Designing a minibinder against an S24 family peptidase

The surface this binder covers, on an S24 family peptidase from Parabacteroides, is a patch of beta strands bordered by loops. It offers aromatic rings and other nonpolar groups to pack against, with positively charged side chains among them.

The target's sequence is: MKTNFEDIREAGYCYAAFRVVGDSMDNGLRDSFEDGDKLLVLPVSIEELKEGQSGFWVLEVGSSILFKQITKYDRGSETIVCHSLNPNYKDISVSVGQINKAYRVVQRRSKHTLYPAYEDI

The 90-residue binder starts as: NKKIRKLFRNSVFELMFAESEKELDKEIEMLIDYIGEELGLNFSKKIRKKQFKLFKKVMKLVKKQGGMISEKDLEKYGDEFVKIIEEAKN

A model of the two together, with the target as the first chain:
Amino acid sequence: MKTNFEDIREAGYCYAAFRVVGDSMDNGLRDSFEDGDKLLVLPVSIEELKEGQSGFWVLEVGSSILFKQITKYDRGSETIVCHSLNPNYKDISVSVGQINKAYRVVQRRSKHTLYPAYEDI
Amino acid sequence: NKKIRKLFRNSVFELMFAESEKELDKEIEMLIDYIGEELGLNFSKKIRKKQFKLFKKVMKLVKKQGGMISEKDLEKYGDEFVKIIEEAKN
């Protein structure tokens, strides 16, 4: 299977960059995300979000920016369940109608990695 | 040219995290040094200026596009970057 980038290029996707703030996605494991980690993201439509793709997402909800793992999409209520990797944070439910922008996280660079070394997620 | 294009892509991605024009300019100079080391090239002042101008042009585009860059633009400016590096080898 070719990388997601080649498939997305025909759809006109653009890369954006976000820094991780706080510890809600930090569970102490190497595969989790620390404050200061760098994320490369692809803007996607809300329709693509609804296709039930699990994974890591940056979401603009109202005036807030959330970085979470989506674990469930409930079509009946049109809500998604957003999971924080840090167990001190509870799951939250978000109405799809409240989402202004959605970005799928596709690459990361740890703050501990020598420059430039982005890895696919 | 795969290595050269990868160096360009990763450099642009790194620059997208810069938070000020001063930080951006400093990061560009560091990236040009790193690229020279990775390619085994000692860039002339002329070639360094061409690279700097290219990265600044790309980052102006990113700013105008709300902090984003498309695959199409990465390919286009990657082509320009390859030409600059090929000139440096001569």

Every structure and outcome here reflects a computed view of the interface, not a laboratory measurement.

At the start, the binder's first helix lays Phe13, Met16 and Phe17 across the patch, while its Glu14 pairs with the target's Lys38 and Arg109. The second helix meets the target's loop at Tyr115 and Pro116. A binder loop carrying Met68 and Ile69 joins the fourth helix around the target's Tyr15. Each mutant is made from the best design so far and compared with it, and its mutations are carried forward only if it does better.

Is this binder improved by aspartate in place of Glu19? It appears not; predicted binding hardly changes. This loop residue forms a salt bridge with the target's Arg19, and aspartate, with the same charge on a side chain one carbon shorter, still reaches it.

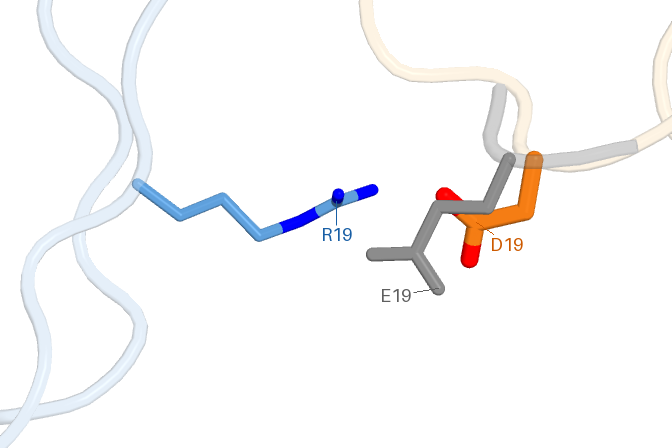
Aspartate (orange) in place of Glu19 (gray), with the target's Arg19 (blue). Dashes in these pictures mark polar contacts in a single prediction; only those that persist from model to model count as bonds in the text.

Does a mutant with leucine in place of Ile69 bind better or worse? Worse, according to the prediction. Either residue in this loop hydrogen bonds to the target's Tyr15, backbone to backbone, but elsewhere the binder's Glu14 loses its hydrogen bond to the target's Tyr118. The side chain's shape may influence how the binder sits.

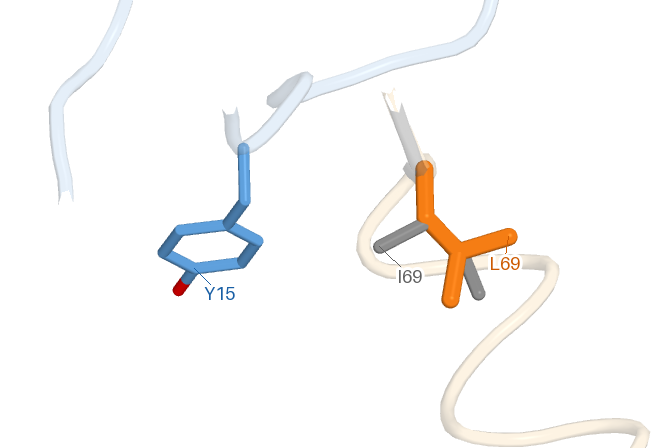
Leucine in place of Ile69, with the target's Tyr15 and the old binder laid onto the new pose.

Would glutamate in place of Gly67, together with methionine in place of Ser70, give us a better binder? No, the predicted change is a sideways step. Binder position 67 only grazes the target either way. Met70 finds the target's Ala11, whereas serine made little contact, but the pair of loop mutations brings no net gain.

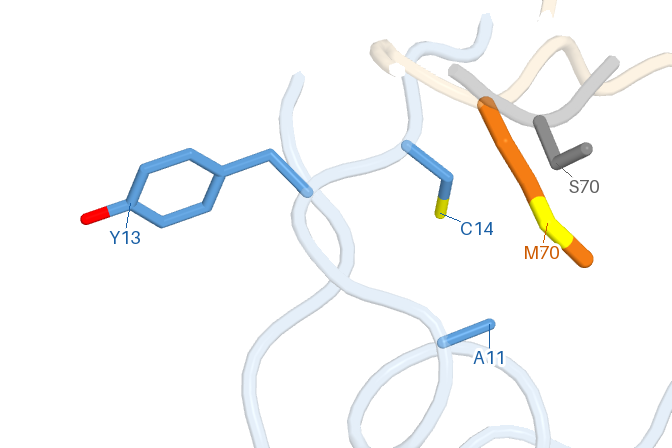
Methionine in place of Ser70, with the target's Ala11, Tyr13 and Cys14.

Is it true that aspartate in place of Glu14, with lysine in place of Met68, would cost some binding? True, binding is predicted to fall. The mutant cannot be placed reliably on the target, so its contacts are unknown. Shortening Glu14 could strain its salt bridges, and lysine brings a charge to where methionine lay against the target's Cys14, Tyr15 and Ala16. Either or both could be responsible.

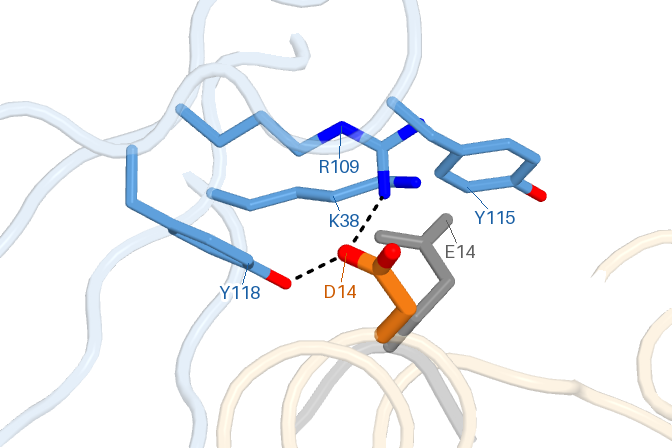
Aspartate in place of Glu14, with the target's Lys38, Arg109, Tyr115 and Tyr118.

Is lysine in place of Phe13 likely to strengthen binding? No, it is predicted to weaken it. From the first helix, phenylalanine nestles among the target's Tyr15, Leu40 and Tyr118. Lysine touches the same residues and even adds a hydrogen bond to the target's Gln107. A flexible, charged chain is probably a poor substitute for a flat ring in such nonpolar surroundings.

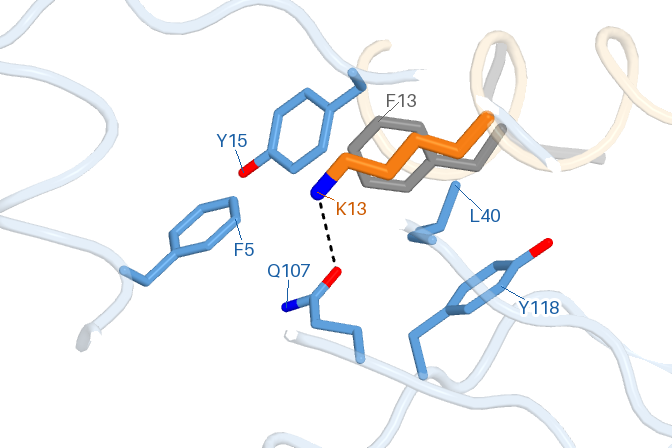
Lysine in place of Phe13, with the target's Tyr15, Leu40, Gln107 and Tyr118.

Does aspartate in place of Glu71 improve the binder? Apparently not; the prediction stays about level. On the fourth helix, aspartate keeps the hydrogen bond to the target's Tyr15, packs against that residue and the target's Tyr13, and bonds to the latter through the backbone. Elsewhere, the binder gains other contacts, but its Phe17 loses a backbone hydrogen bond to the target's Arg19. New contacts need not mean a better design.

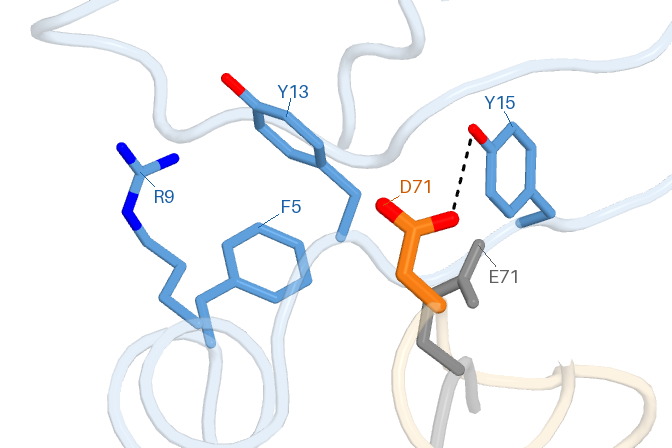
Aspartate in place of Glu71, with the target's Phe5, Arg9, Tyr13 and Tyr15.

Is binding better or worse with leucine in place of Glu27? Neither; it is predicted to be about the same. This glutamate on the second helix only brushes the target's Tyr115, and leucine makes no lasting contact, so little seems to be at stake.

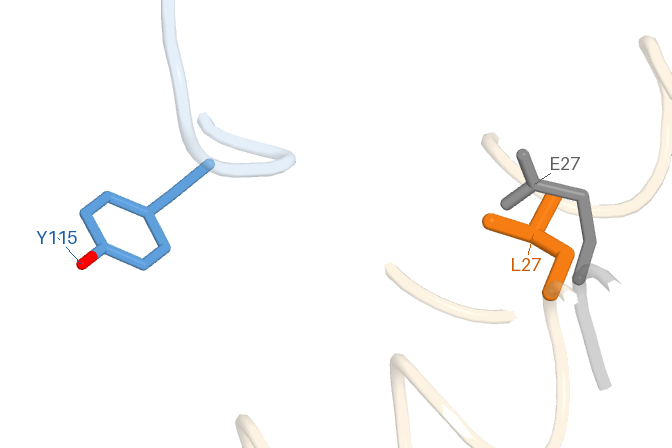
Leucine in place of Glu27, with the target's Tyr115.

Would switching to aspartate in place of Asn10 be an advance? Yes, it is a predicted improvement, and Asp10 is carried forward. Asparagine, on the first helix, rested against the target's Pro116, and aspartate extends that contact along Ala117 and Tyr118. The binder's Lys6 also gains a hydrogen bond to the backbone of the target's Tyr118, though its Phe17 loses the backbone bond to the target's Arg19. As the size is nearly unchanged, the new charge may be what helps, perhaps by positioning Lys6 one helical turn away.

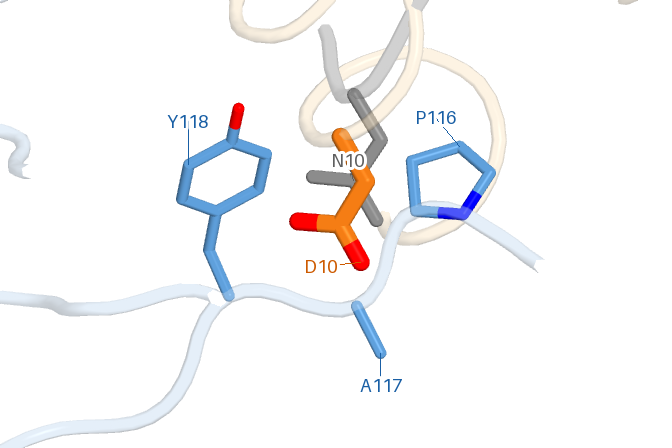
Aspartate in place of Asn10, with the target's Pro116, Ala117 and Tyr118.

Would histidine in place of Phe13, plus threonine in place of Leu74, cost the binder some of its grip? It would, and the predicted loss is large. No dependable pose emerges for this mutant. Both original residues lay against the target's Tyr15, and both replacements are smaller and more polar. Lost nonpolar packing is a plausible cause, but the blame cannot be divided between them.

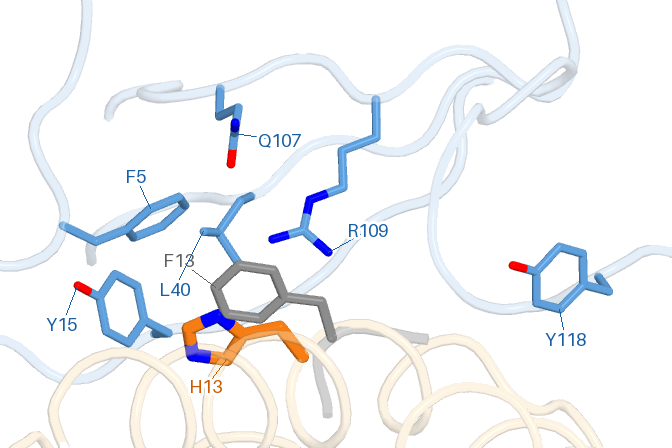
Histidine in place of Phe13, with the target's Tyr15, Leu40, Gln107 and Tyr118.

With Asp10 now in the binder, is leucine in place of Glu27 likely to strengthen binding? No, it is predicted to be neutral. Neither side chain holds on to the target. The binder's Glu14 loses its packing against the target's Lys38, at no evident cost.

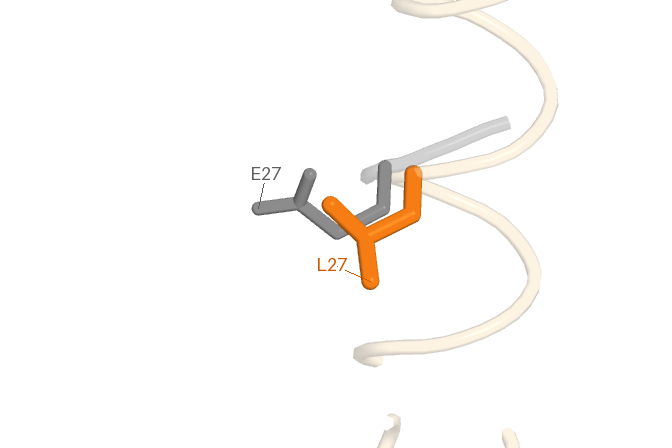
Leucine in place of Glu27, with no target residue near enough to draw.

Is the binder improved by glycine in place of Ser70? It appears so in the prediction, and Gly70 joins the best design so far. Serine and glycine both merely skim the target near Tyr13 and Cys14, so contacts do not explain the gain. Glycine allows backbone angles that other residues resist, which might help this binder loop settle.

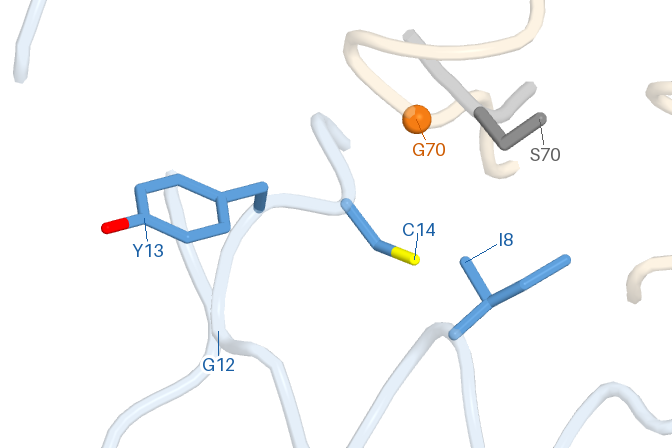
Glycine in place of Ser70, with the target's Ile8, Gly12, Tyr13 and Cys14.

Does a mutant with leucine in place of Glu27 and aspartate in place of Glu75 bind better or worse? Far better, by prediction, and both mutations are kept. Neither position, on the second and fourth helices respectively, has a stable contact with the target before or after. Elsewhere, the binder's Glu14 gains packing against the target's Arg109 and its Met68 against the target's Pro43, while its Met16 leaves the target's Ala17. The effect therefore seems indirect. Leu27 alone was neutral in earlier designs, but Asp75 is untested alone, so the gain may need the pair.

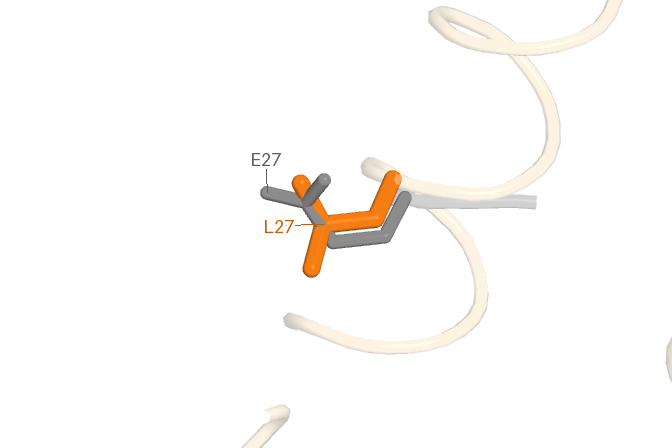
Leucine in place of Glu27, with no target residue close enough to be shown.

Would valine in place of Ile69 give us a better binder? No, it is a predicted setback. The backbone hydrogen bond with the target's Tyr15 survives, but among other shifts the binder's Glu14 stops packing against the target's Arg109. Leucine and valine both keep the backbone bond and both fall short, suggesting that isoleucine's size and branching together support this loop.

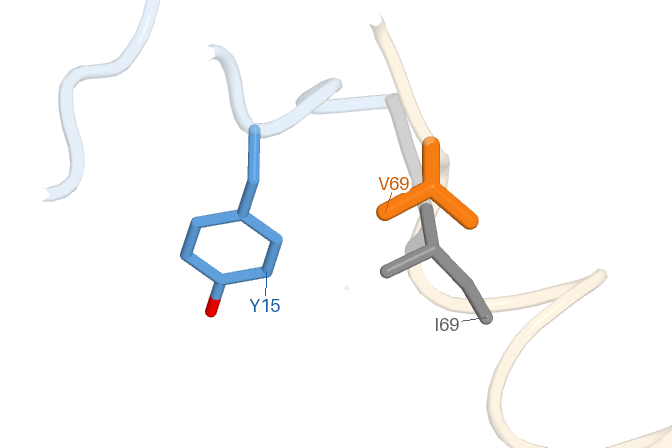
Valine in place of Ile69, with the target's Tyr15.

Is it true that aspartate in place of Glu14, on its own, would cost binding? True, and the computed drop is steep. Aspartate retains the salt bridges to the target's Lys38 and Arg109 and the hydrogen bond to its Tyr118. However, it no longer packs against Arg109, and the binder's Phe17 comes away from Tyr118. The shorter side chain may reach its partners only at the expense of the surrounding fit.

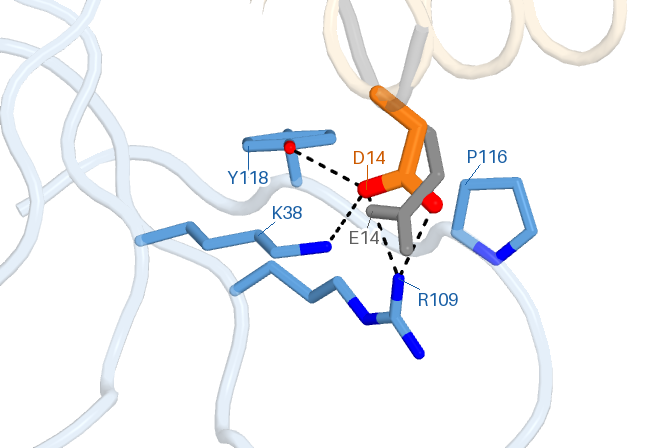
Aspartate in place of Glu14, with the target's Lys38, Arg109, Pro116 and Tyr118.

Is tyrosine in place of Glu38 likely to tighten binding? No, the expected effect is neutral. This glutamate on the second helix lies at the fringe of the interface, just reaching the target's Tyr115. Tyrosine finds no consistent partner, so its ring seems to go unused.

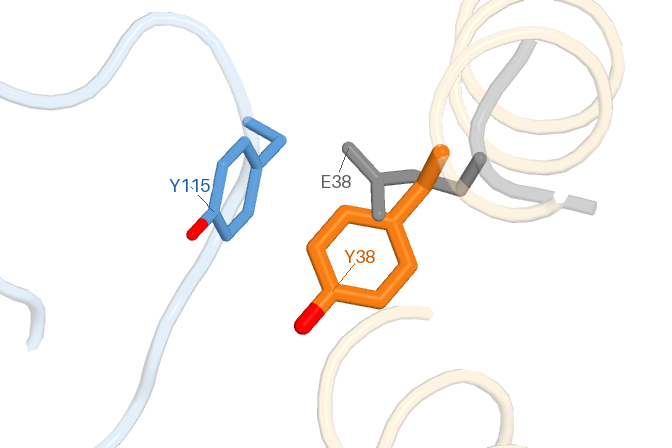
Tyrosine in place of Glu38, with the target's Tyr115.

Does leucine in place of Glu14 improve the binder? It appears not; predicted binding worsens sharply. The mutant's position on the target is too uncertain to read contacts from. Leucine's side chain, though, can neither pair with the charges of the target's Lys38 and Arg109 nor hydrogen bond to its Tyr118. Taken with the aspartate result, this suggests the site needs both glutamate's charge and its reach.

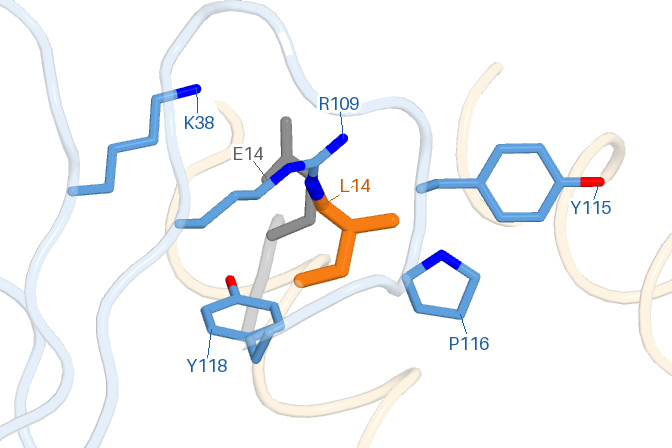
Leucine in place of Glu14, with the target's Lys38, Arg109, Tyr115, Pro116 and Tyr118.

Is binding better or worse with isoleucine in place of Leu31? Far worse, the prediction says. Leucine, on the second helix, rests on the target's Pro116 in the best design so far, whereas isoleucine meets the target's Tyr115. New hydrogen bonds appear elsewhere, but the binder's Lys6 and Asp10 lose theirs to the backbone of the target's Tyr118. Branching closer to the backbone may shift how this target loop lies against the binder.

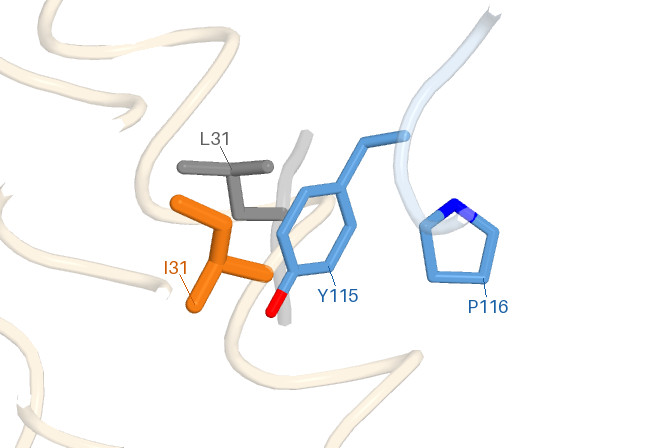
Isoleucine in place of Leu31, with the target's Tyr115 and Pro116.

Would asparagine in place of Asp10, along with isoleucine in place of Val58, be an advance? No, it is a major predicted setback. Asparagine hardly reaches the target's Ala117 and Tyr118, and the hydrogen bonds from binder positions 6 and 10 to that tyrosine's backbone disappear. Position 58, on the binder's third helix, has no regular target contact either way. The earlier gain from Asp10 alone makes its reversal the likelier cause, though Ile58 may contribute.

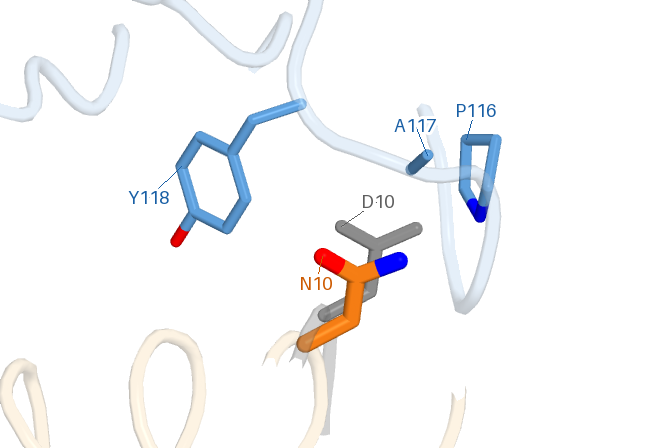
Asparagine in place of Asp10, with the target's Pro116, Ala117 and Tyr118.

Would tyrosine in place of Phe13 cost the binder some of its hold? Yes, a great deal is predicted to be lost. The ring still meets the target's Leu40 and Tyr118, but no longer its Tyr15. Tyrosine adds only a hydroxyl group, so this site seems to tolerate little extra polarity or length, which also fits the mutants carrying lysine and histidine here.

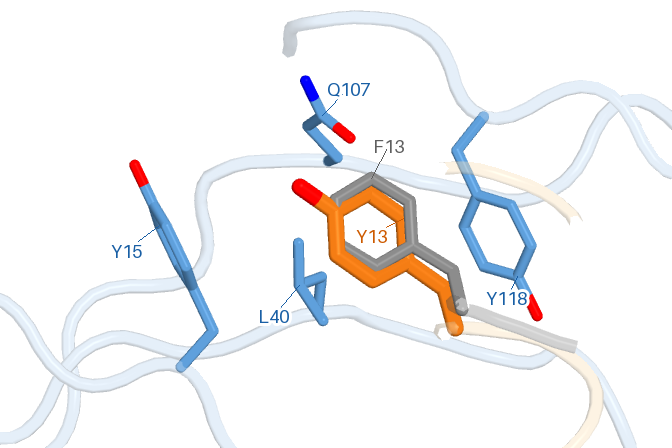
Tyrosine in place of Phe13, with the target's Tyr15, Leu40, Gln107 and Tyr118.

The best design overall has aspartate in place of Asn10, leucine in place of Glu27, glycine in place of Ser70 and aspartate in place of Glu75. It is predicted to bind far better than the starting design, and its interface is modelled with confidence.

Its sequence is: NKKIRKLFRDSVFELMFAESEKELDKLIEMLIDYIGEELGLNFSKKIRKKQFKLFKKVMKLVKKQGGMIGEKDLDKYGDEFVKIIEEAKN

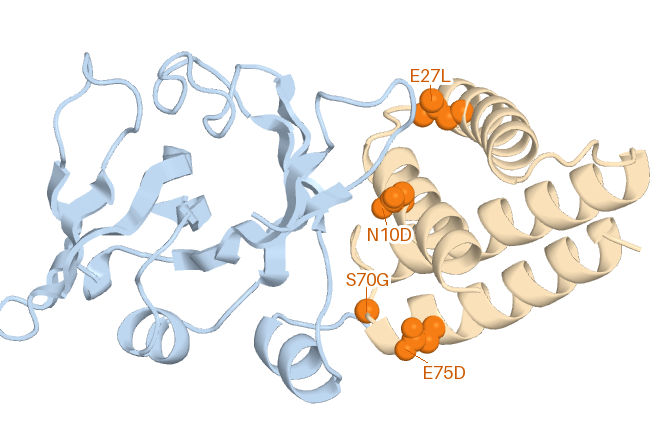
The whole final complex, with the target in pale blue, the binder in pale orange and the side chains that differ from the start as orange spheres.

What, then, does this target want from a binder? The predictions favor a first helix with phenylalanine at position 13, set among the target's Tyr15, Leu40 and Tyr118, and glutamate at 14, reaching the target's Lys38 and Arg109. They favor aspartate at 10, which joins the binder's Lys6 in bonding to the backbone of the target's Tyr118, and leucine at 31 against the target's Pro116. The binder's Met16, Phe17 and Tyr34 add packing, although no mutant tests them.

Around the target's Tyr15, the predictions favor a binder loop with isoleucine at 69, paired backbone to backbone, and glycine at 70. Either acidic residue serves at 71. The binder's nonpolar Met68 and Leu74 are reasonable to keep, though each is changed only alongside another mutation. Leu27 and Asp75 are favored as a pair, despite making no steady contact with the target.

The predictions argue against polar or charged side chains at binder position 13 and against shortening or removing the acid at 14. They also warn against assuming that similar residues are interchangeable: at binder positions 13, 14, 31 and 69, even a close chemical relative lowers predicted binding.